Mutating a nanobody against the glutamate mutase sigma subunit

Target, the glutamate mutase sigma subunit: MQNPTIVIGVIGADCHAVGNKVLDRVFTMHNFSVINLGVMVSQDEYIDAAIETGAQAIVVSSIYGHGEVDCIGMRENCVERGIGEILLYVGGNLVIGKHDFSEIETKFKGMGFNRVFAPDTDLELVCSLMKRDIERVMQSEEAPEGMQ

Starting nanobody: EVQLLESGGGEVQPGGSLRLSCAASGFTFSDYTMSWYRQAPGKQREWVSTIFLKGVAFYAESVKGRFTISRDNAKNTLYLQMSSLRAEDTAVYYCAKDAGGRSLSIQDDEYYDYWGQGTLVTVKP

A model of the two together, with the target as the first chain:
């Protein structure tokens, strides 16, 4: 089976590259074909890369707590650009201040993200969940609708 | 043998325009992501722009809106159209070919395995 393609980067005006490099290495070691846009990535840039490469998922990182503002409207933008069903993931330090993670998770899922990862989430678990999601989407696309 | 040859550099007034070219040979040009980098005297080499196989392009913040990267896969040539040039754009500009395998971002110079010799752009005061 071909390695699934994913687009990664750090959204907004955030220029912190260290976590981005770690994610790239971990995803690569887990047999993702990684398209890494680096830092200071706009929503349109993620979407442009995903369309160009035929990526199965977009993985957004935010490190300094501006994730909510930077991510507003991203699912709608994906829909407008013709990739409305793409898997969207977000992780890192998504909001400023102390918040219950369940509140953060609910907010970003409400924005249309498929999964929301806490800053200290085990990256092995992240990879496992993403592979499971991608496999489910691919199986759904291969099975004819209307068959039992 | 992979070869990348930049041209089109020169002296220009602030606010002026230049078009850089990079003639590529020794590989299937249309199969690779291509980039422009620049290096000002005494500074580290800096990512400028990247273009993917089908023409989707990405830019450093310092050049967005002023520079346009493009490619002509039939002529094996990469271009950088520079406009609204400023003194801080003075640098040697390099064409770079993606290595074909990765654990680094398109913004990292180790992502690229072959580089041209460079073409000098000087924006006068």
């Amino acid at each position: 089976m071909q390695n699934p393609t994913i687009v990664i980067g750090v959204i907004g005006a955030d220029c912190h590259a260290v976590g981005n490099k770690v994610l790239d290495r971990v995803f690569t070691m887990h047999n993702f074909s990684v398209i890494n846009l680096g830092v200071m990535v706009s929503q349109d840039e993620y979407i442009d890369a995903a369309i160009e490469t035929g990526a199965q998922a977009i993985v957004v990182s935010s490190i300094y707590g501006h994730g909510e503002v930077d991510c507003i409207g991203m699912r709608e933008n994906c829909v407008e650009r013709g990739i409305g069903e793409i898997l969207l993931y977000v992780g890192g330090n998504l909001v400023i201040g102390k918040h219950d993670f369940s509140e953060i998770e609910t907010k970003f899922k409400g924005m249309g993200f498929n999964r929301v990862f806490a800053p200290d989430t085990d990256l092995e678990l992240v990879c496992s969940l993403m592979k499971r999601d991608i496999e489910r989407v691919m199986q759904s696309e291969e099975a004819p609708e209307g068959m039992q | 043998e992979v070869q990348l040859l930049e041209s089109g550099g020169g002296e220009v007034q602030p606010g002026g325009s230049l078009r850089l070219s990079c003639a590529a040979s020794g590989f299937t040009f249309s199969d690779y992501t291509m980039s422009w980098y620049r290096q000002a005297p005494g500074k580290q080499r800096e990512w400028v722009s990247t273009i993917f196989l089908k023409g989707v392009a990405f830019y450093a913040e310092s050049v967005k809106g002023r520079f346009t990267i493009s490619r002509d896969n039939a002529k094996n040539t990469l271009y950088l159209q520079m406009s609204s040039l400023r003194a801080e754009d003075t640098a040697v500009y390099y064409c770079a070919k993606d290595a074909g395998g990765r654990s680094l971002s398109i913004q990292d110079d180790e992502y690229y395995d072959y580089w041209g010799q460079g073409t000098l752009v000087t924006v006068k005061p």

The site on the target comprises a strand (S33 to N36), the following loop (L37 to M40) and neighboring helices bearing D24, T28, E45, D48, A49, E52 and T53. The nanobody's CDR2 lies against the acidic stretch from target E45 to T53, while CDR3 meets the strand and loop.

Residues belong to the nanobody unless marked as the target's, and numbering is sequential along each chain rather than by an antibody scheme. All structures, and all verdicts on whether binding rises, falls or holds, are computed rather than measured. Each mutant is made from and compared with the reference, the best design so far.

Mutant 1 is V56→A + R102→D + S105→D. V56 rests against target D48 and E52, with a backbone hydrogen bond to the latter. R102 grazes target D24, T28, V34 and I35, and S105 contacts target N36. True or false: these mutations would impair recognition of the target?

Result: True; predicted recognition is greatly impaired, and the starting design remains the reference. No reliable pose emerges. Placing new aspartates near target D24 may cause repulsion, but no mutation is tested alone.

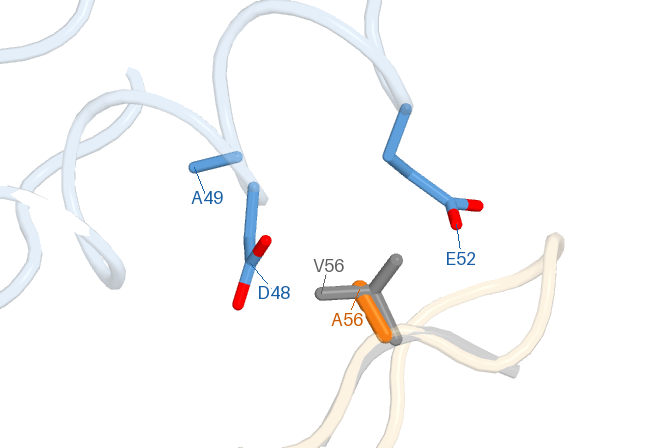
V56→A overlaid on the reference pose near target D48, A49 and E52, with the old side chain gray, the new one orange and target residues blue. Only one of the repeated predictions is pictured each time, with dashes for its possible hydrogen bonds; only those that persist from model to model count as bonds in the text.

Mutant 2 is K54→R + R102→P + S105→N. K54 leans on target E52 and hydrogen-bonds to it through the backbone, R102 skims the target strand and adjacent helix, and S105 meets target N36. Would this strengthen the nanobody's grip?

Result: Yes, predicted binding is much stronger, and this becomes the reference. R54 and N105 keep their predecessors' contacts, while P102 brushes target T28 and F32 to V34. The unchanged S103 now sits against target V34 and hydrogen-bonds to its backbone and to target T28, although V56 loses its bond to target E52. Proline restricts the backbone and may settle CDR3 against the strand, but the credit belongs to the set.

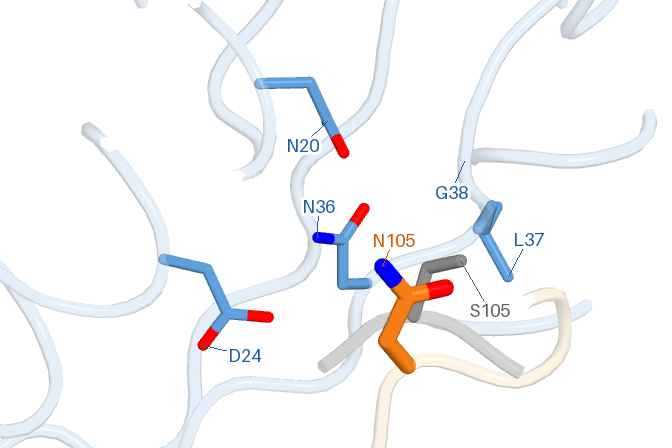
S105→N beside target N20, D24 and N36.

Mutant 3 is F52→L + S103→F. F52 lies against target I35, E52 and T53, and S103 hydrogen-bonds to target T28 and V34. What is the call: keep, cut or indifferent?

Result: Cut; predicted binding is far worse, with no dependable pose. Phenylalanine lacks serine's hydroxyl and may be too bulky at 103, though F52→L could contribute.

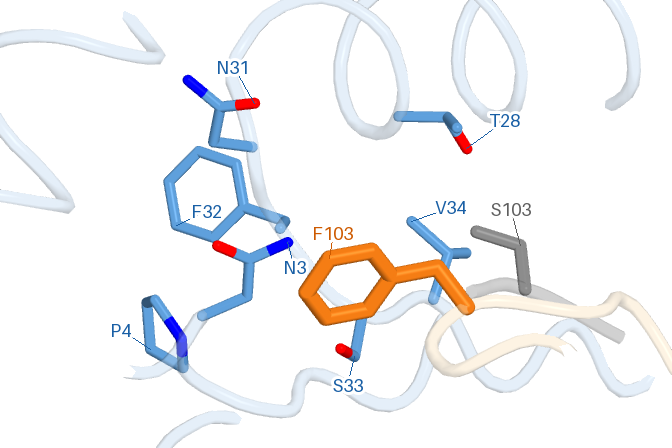
S103→F overlaid on the reference pose near target T28, F32, S33 and V34.

Mutant 4 is L104→D + Q107→G. L104 pairs backbone to backbone with target V34 and N36. Q107 hydrogen-bonds to the backbone of target L37 and V39 and rests on target L37 and G38. If built, would this mutant outbind the reference?

Result: Probably not; it is predicted to fall far short and cannot be placed with confidence. Glycine removes the side chain that reaches the target loop, and aspartate probably puts charge beside a nonpolar part of the strand.

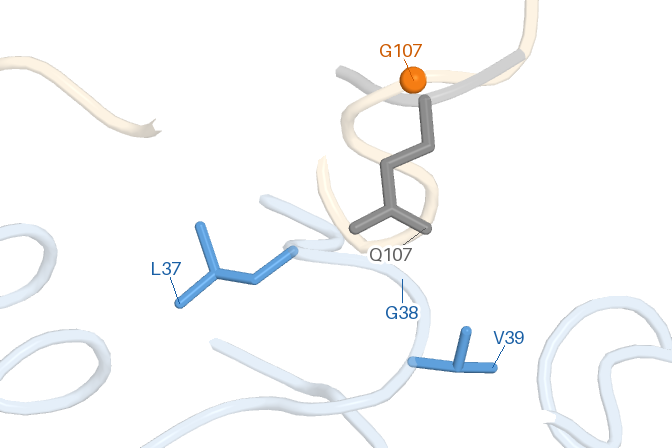
Q107→G overlaid on the reference pose near target L37, G38 and V39.

Mutant 5 is R54→K + P102→S + S103→H. R54 holds target E52, P102 lightly touches the start of the target strand, and S103 bonds to target T28 and V34. What is the expected affinity change?

Result: A large predicted decrease, without a trustworthy pose. Lysine at 54 makes the same contacts in the starting design, so suspicion falls on a looser CDR3 or crowding by histidine.

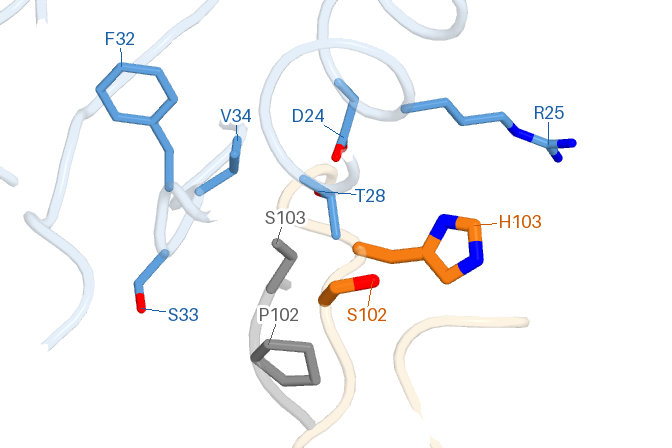
S103→H + P102→S overlaid on the reference pose near target T28, S33 and V34.

Mutant 6 is F58→R + Y59→F + L104→F. F58 covers target L37, E45 and A49, Y59 grazes target E45, and L104 pairs with the target strand. True or false: recognition would suffer?

Result: True; modelled recognition suffers badly. R58 forms a salt bridge with target E45 and hydrogen bonds to the backbone of target L37, V39 and M40, but leaves target A49. F59 has no lasting contact, and F104 preserves the pairing. F52 loses target T53, and Q107 no longer packs against target L37. The new polar bonds apparently do not repay the lost packing.

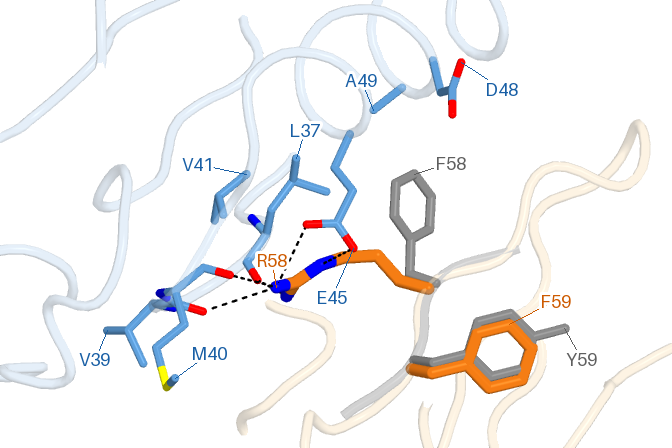
F58→R + Y59→F beside target L37, V39, M40 and E45.

Mutant 7 is P102→L + N105→L. P102 brushes target T28 and F32 to V34, and N105 rests on target N36. Would this tighten the grip?

Result: No, the predicted grip is far weaker, and no convincing complex forms. Losing proline may relax the loop, while leucine at 105 may suit the polar target N36 less well than serine or asparagine does.

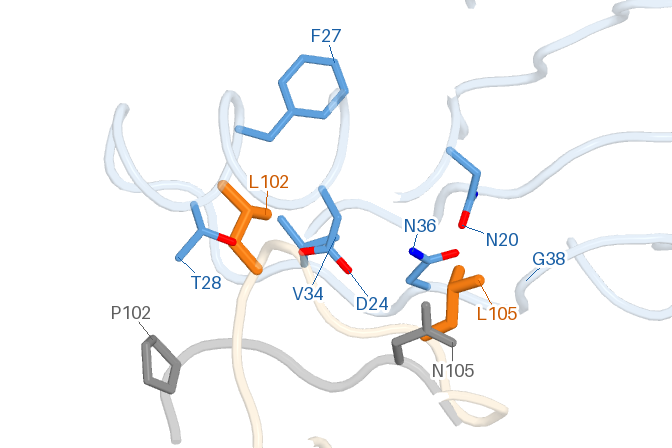
N105→L + P102→L overlaid on the reference pose near target D24, T28, V34 and N36.

Mutant 8 is F52→Y + Y59→K + P102→L. F52 contacts target I35, E52 and T53, whereas Y59 only skims target E45 and P102 the target strand. Keep, cut or indifferent?

Result: Cut; computed binding worsens sharply, and the pose is uncertain. Every mutant so far that removes P102 fares badly, which suggests that the proline matters, but each carries other mutations too.

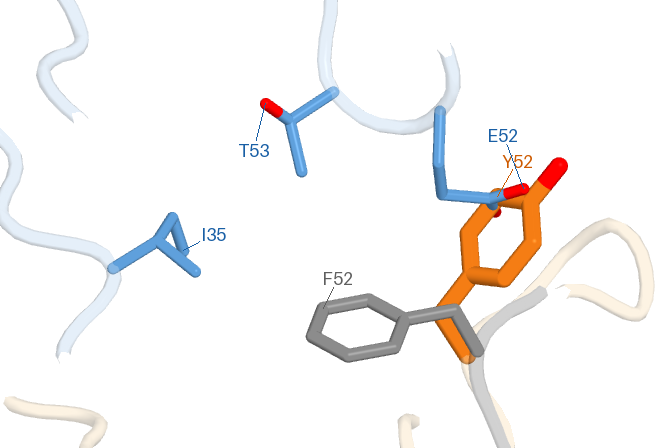
F52→Y overlaid on the reference pose near target I35, E52 and T53.

Mutant 9 is V56→A + L104→I. V56 sits against target D48 and E52, and the L104 backbone bonds to target V34 and N36. Once built, would it beat the reference?

Result: Most likely, yes; predicted binding improves, and this becomes the reference. A56 gives up target D48 but stays against target E52 and regains the backbone hydrogen bond to it. I104 keeps the pairing and adds packing against target I35. Isoleucine's β-branched shape favors strands, which may help here. V56→A also appears in mutant 1, hinting that the aspartates are the trouble there.

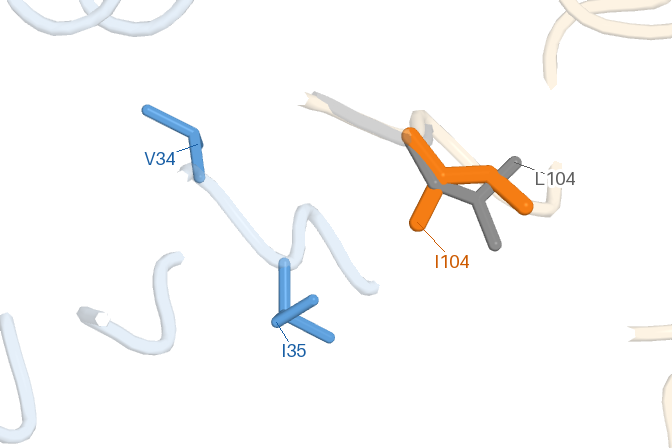
L104→I beside target V34 and I35.

Mutant 10 is F58→Y + Y59→Q + S103→Y. F58 now covers target L37, E45, D48 and A49, Y59 grazes target E45, and S103 bonds to target T28 and V34. How is affinity expected to change?

Result: It is predicted to drop steeply. Y58 hydrogen-bonds to the backbone of target E45 and A49 but stops packing against target D48 and A49. Y103 lies on target T28, S33 and V34 without serine's hydrogen bonds. Q59 makes no stable contact, and Q107 loses its packing against target L37. The lost bonds and poorer packing are both plausible causes.

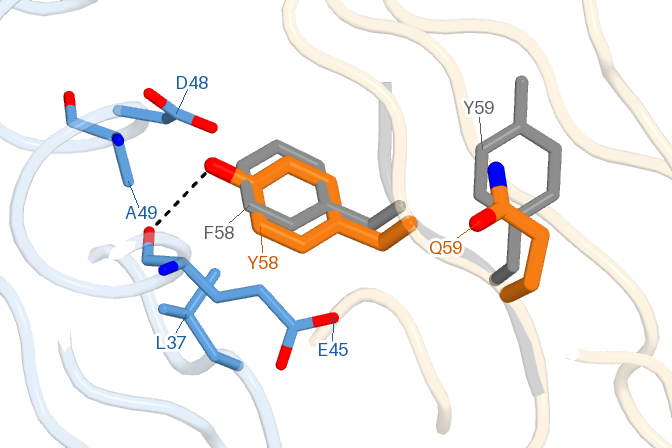
F58→Y + Y59→Q beside target L37, E45, D48 and A49.

Mutant 11 is F52→R + G55→H. F52 rests on target I35, E52 and T53, and G55 just reaches target E52. True or false: this pair would impair recognition?

Result: True; predicted recognition is far poorer, with no credible pose. Despite the nearby acid, arginine may sit badly against the nonpolar target I35, or the CDR2 turn may need glycine's flexibility.

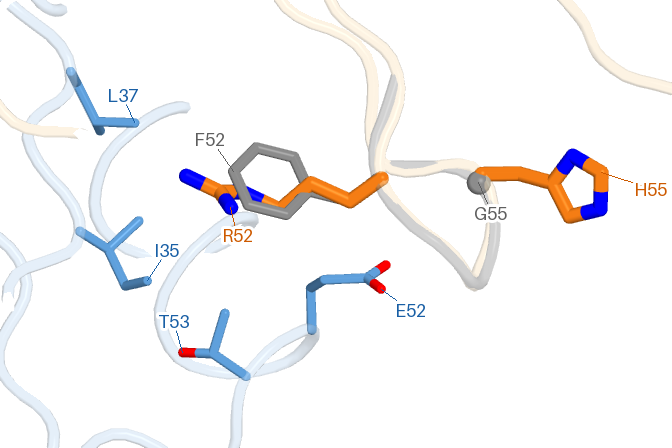
F52→R + G55→H overlaid on the reference pose near target I35, E52 and T53.

Mutant 12 is T33→V + F52→L + D98→S. Only F52 has steady contacts, with target I35, E52 and T53. Would these mutations strengthen binding?

Result: No, predicted binding stays roughly where it is, and the reference stands. L52 touches only target E52, while V33 and S98 stay unengaged. Contact with target D48 passes from F58 to A56. Leucine seems tolerated at 52, which points to S103→F as the problem in mutant 3.

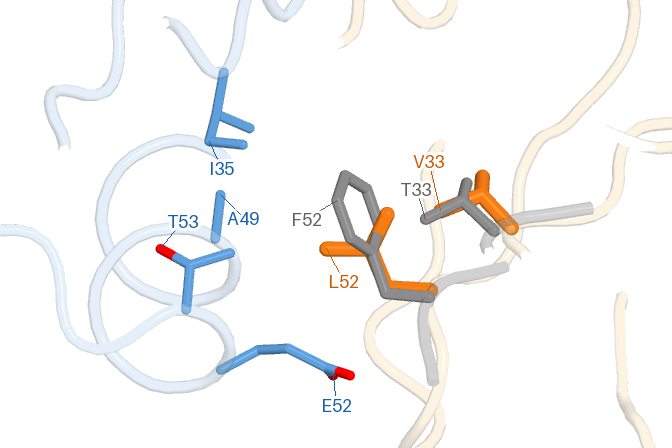
F52→L + T33→V with target I35, A49, E52 and T53.

Mutant 13 is A56→H + F58→M + Q107→L. A56 holds target E52, F58 spans target L37 and the acidic helix, and Q107 bonds to the target loop's backbone. Is the call keep, cut or indifferent?

Result: Cut; modelled binding is much worse, and no clear pose is found. Leucine cannot replace glutamine's side-chain hydrogen bonds, histidine may crowd the helix, and methionine lacks a flat ring. These effects cannot be separated here.

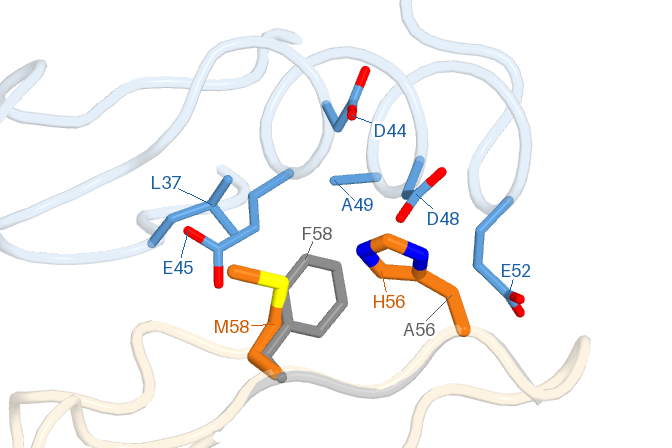
F58→M + A56→H overlaid on the reference pose near target L37, E45, D48 and E52.

Mutant 14 is F52→W + L53→P + F58→D. Both phenylalanines lie along the acidic target helix, and the L53 backbone hydrogen-bonds to target E52. If made, would it bind better than the reference?

Result: Probably not; it is expected to trail by a wide margin, and its placement is unreliable. Aspartate probably repels target E45 and D48, proline has no backbone NH to donate, and tryptophan may be too large.

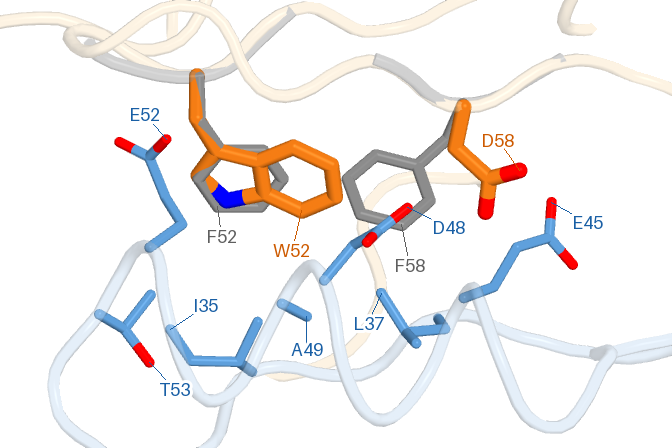
F52→W + F58→D overlaid on the reference pose near target I35, L37, E45, D48 and E52.

Mutant 15 is F52→L + D109→E. F52 meets target I35, E52 and T53, while D109 has no persistent contact. What affinity change is expected?

Result: None to speak of is predicted, so the reference stays. L52 again keeps only target E52, E109 remains unengaged, and Q107 loses its packing against target L37. The contacts do not explain why these losses cost so little.

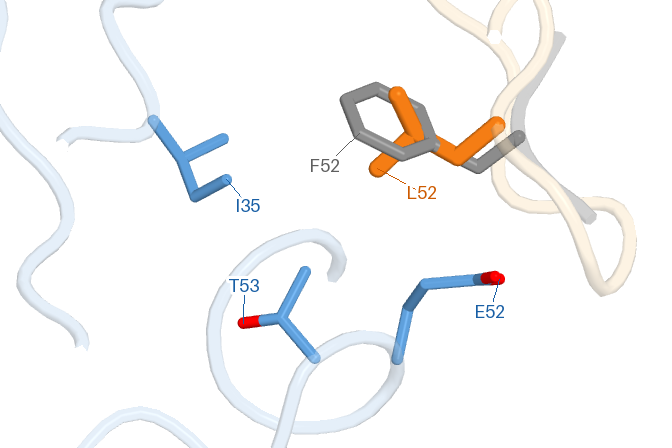
F52→L beside target I35, E52 and T53.

Mutant 16 is F52→L + L53→K + R54→K. F52 lies on target I35, E52 and T53. The backbones of L53 and R54 bond to target E52, and R54 also rests on that residue and bonds to its backbone. True or false: recognition would be impaired?

Result: False; predicted recognition holds steady, and the reference is unchanged. L52 contacts only target E52. K54 loses arginine's bond to the target backbone, but both lysines keep their own backbone bonds to target E52, which probably explains the tolerance.

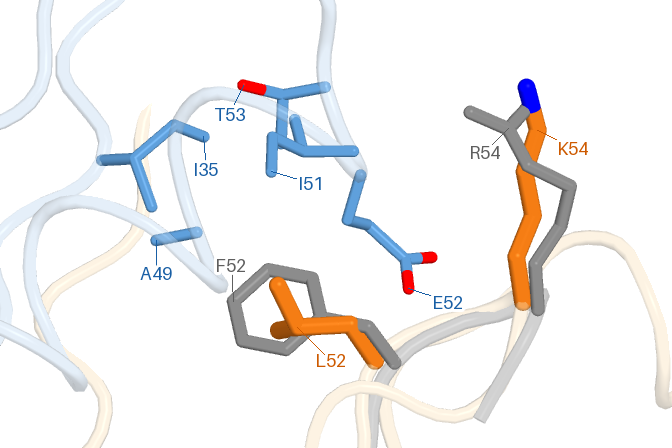
F52→L + R54→K with target I35, E52 and T53.

The best design overall is mutant 9, which carries K54→R + V56→A + R102→P + L104→I + S105→N. It has a confidently modelled interface and is predicted to bind far better than the starting nanobody.

Final sequence: EVQLLESGGGEVQPGGSLRLSCAASGFTFSDYTMSWYRQAPGKQREWVSTIFLRGAAFYAESVKGRFTISRDNAKNTLYLQMSSLRAEDTAVYYCAKDAGGPSINIQDDEYYDYWGQGTLVTVKP

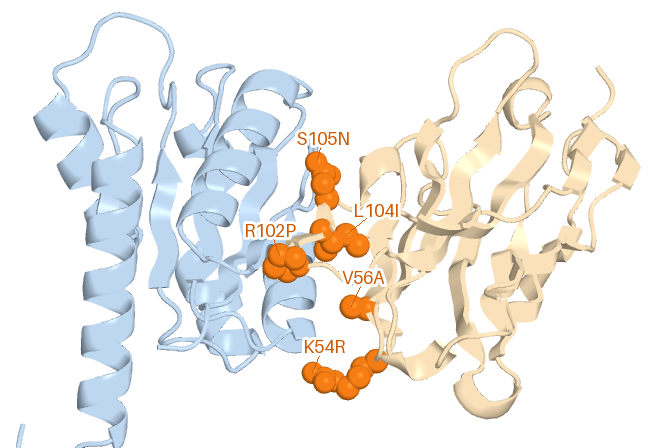
The whole final complex, with the target pale blue, the nanobody pale orange and side chains that differ from the start as orange spheres.

The predictions favor a CDR3 that pairs with the target strand, through the backbone of I104 at target V34 and N36 and of I106 at target N36. They prefer proline at 102, a small hydrogen-bonding serine at 103, isoleucine at 104 against target I35, a polar residue at 105, and glutamine at 107 to reach the target loop's backbone.

In CDR2, they favor backbone hydrogen bonds from 53, 54 and 56 to target E52, with small residues at 55 and 56; lysine is tolerated at 53 and 54. Position 52 accepts phenylalanine or leucine, while 58 does best as phenylalanine over target L37 and A49. Framework E61 and K64 contact target M40 and E45, respectively, but are untested.

The predictions disfavor bulk at 103, loss of P102 or Q107, aspartate along the strand-facing stretch of CDR3, and charge at 52 or 58, even a charge that complements the acidic helix. Because every mutant combines mutations, each single-position preference remains an inference.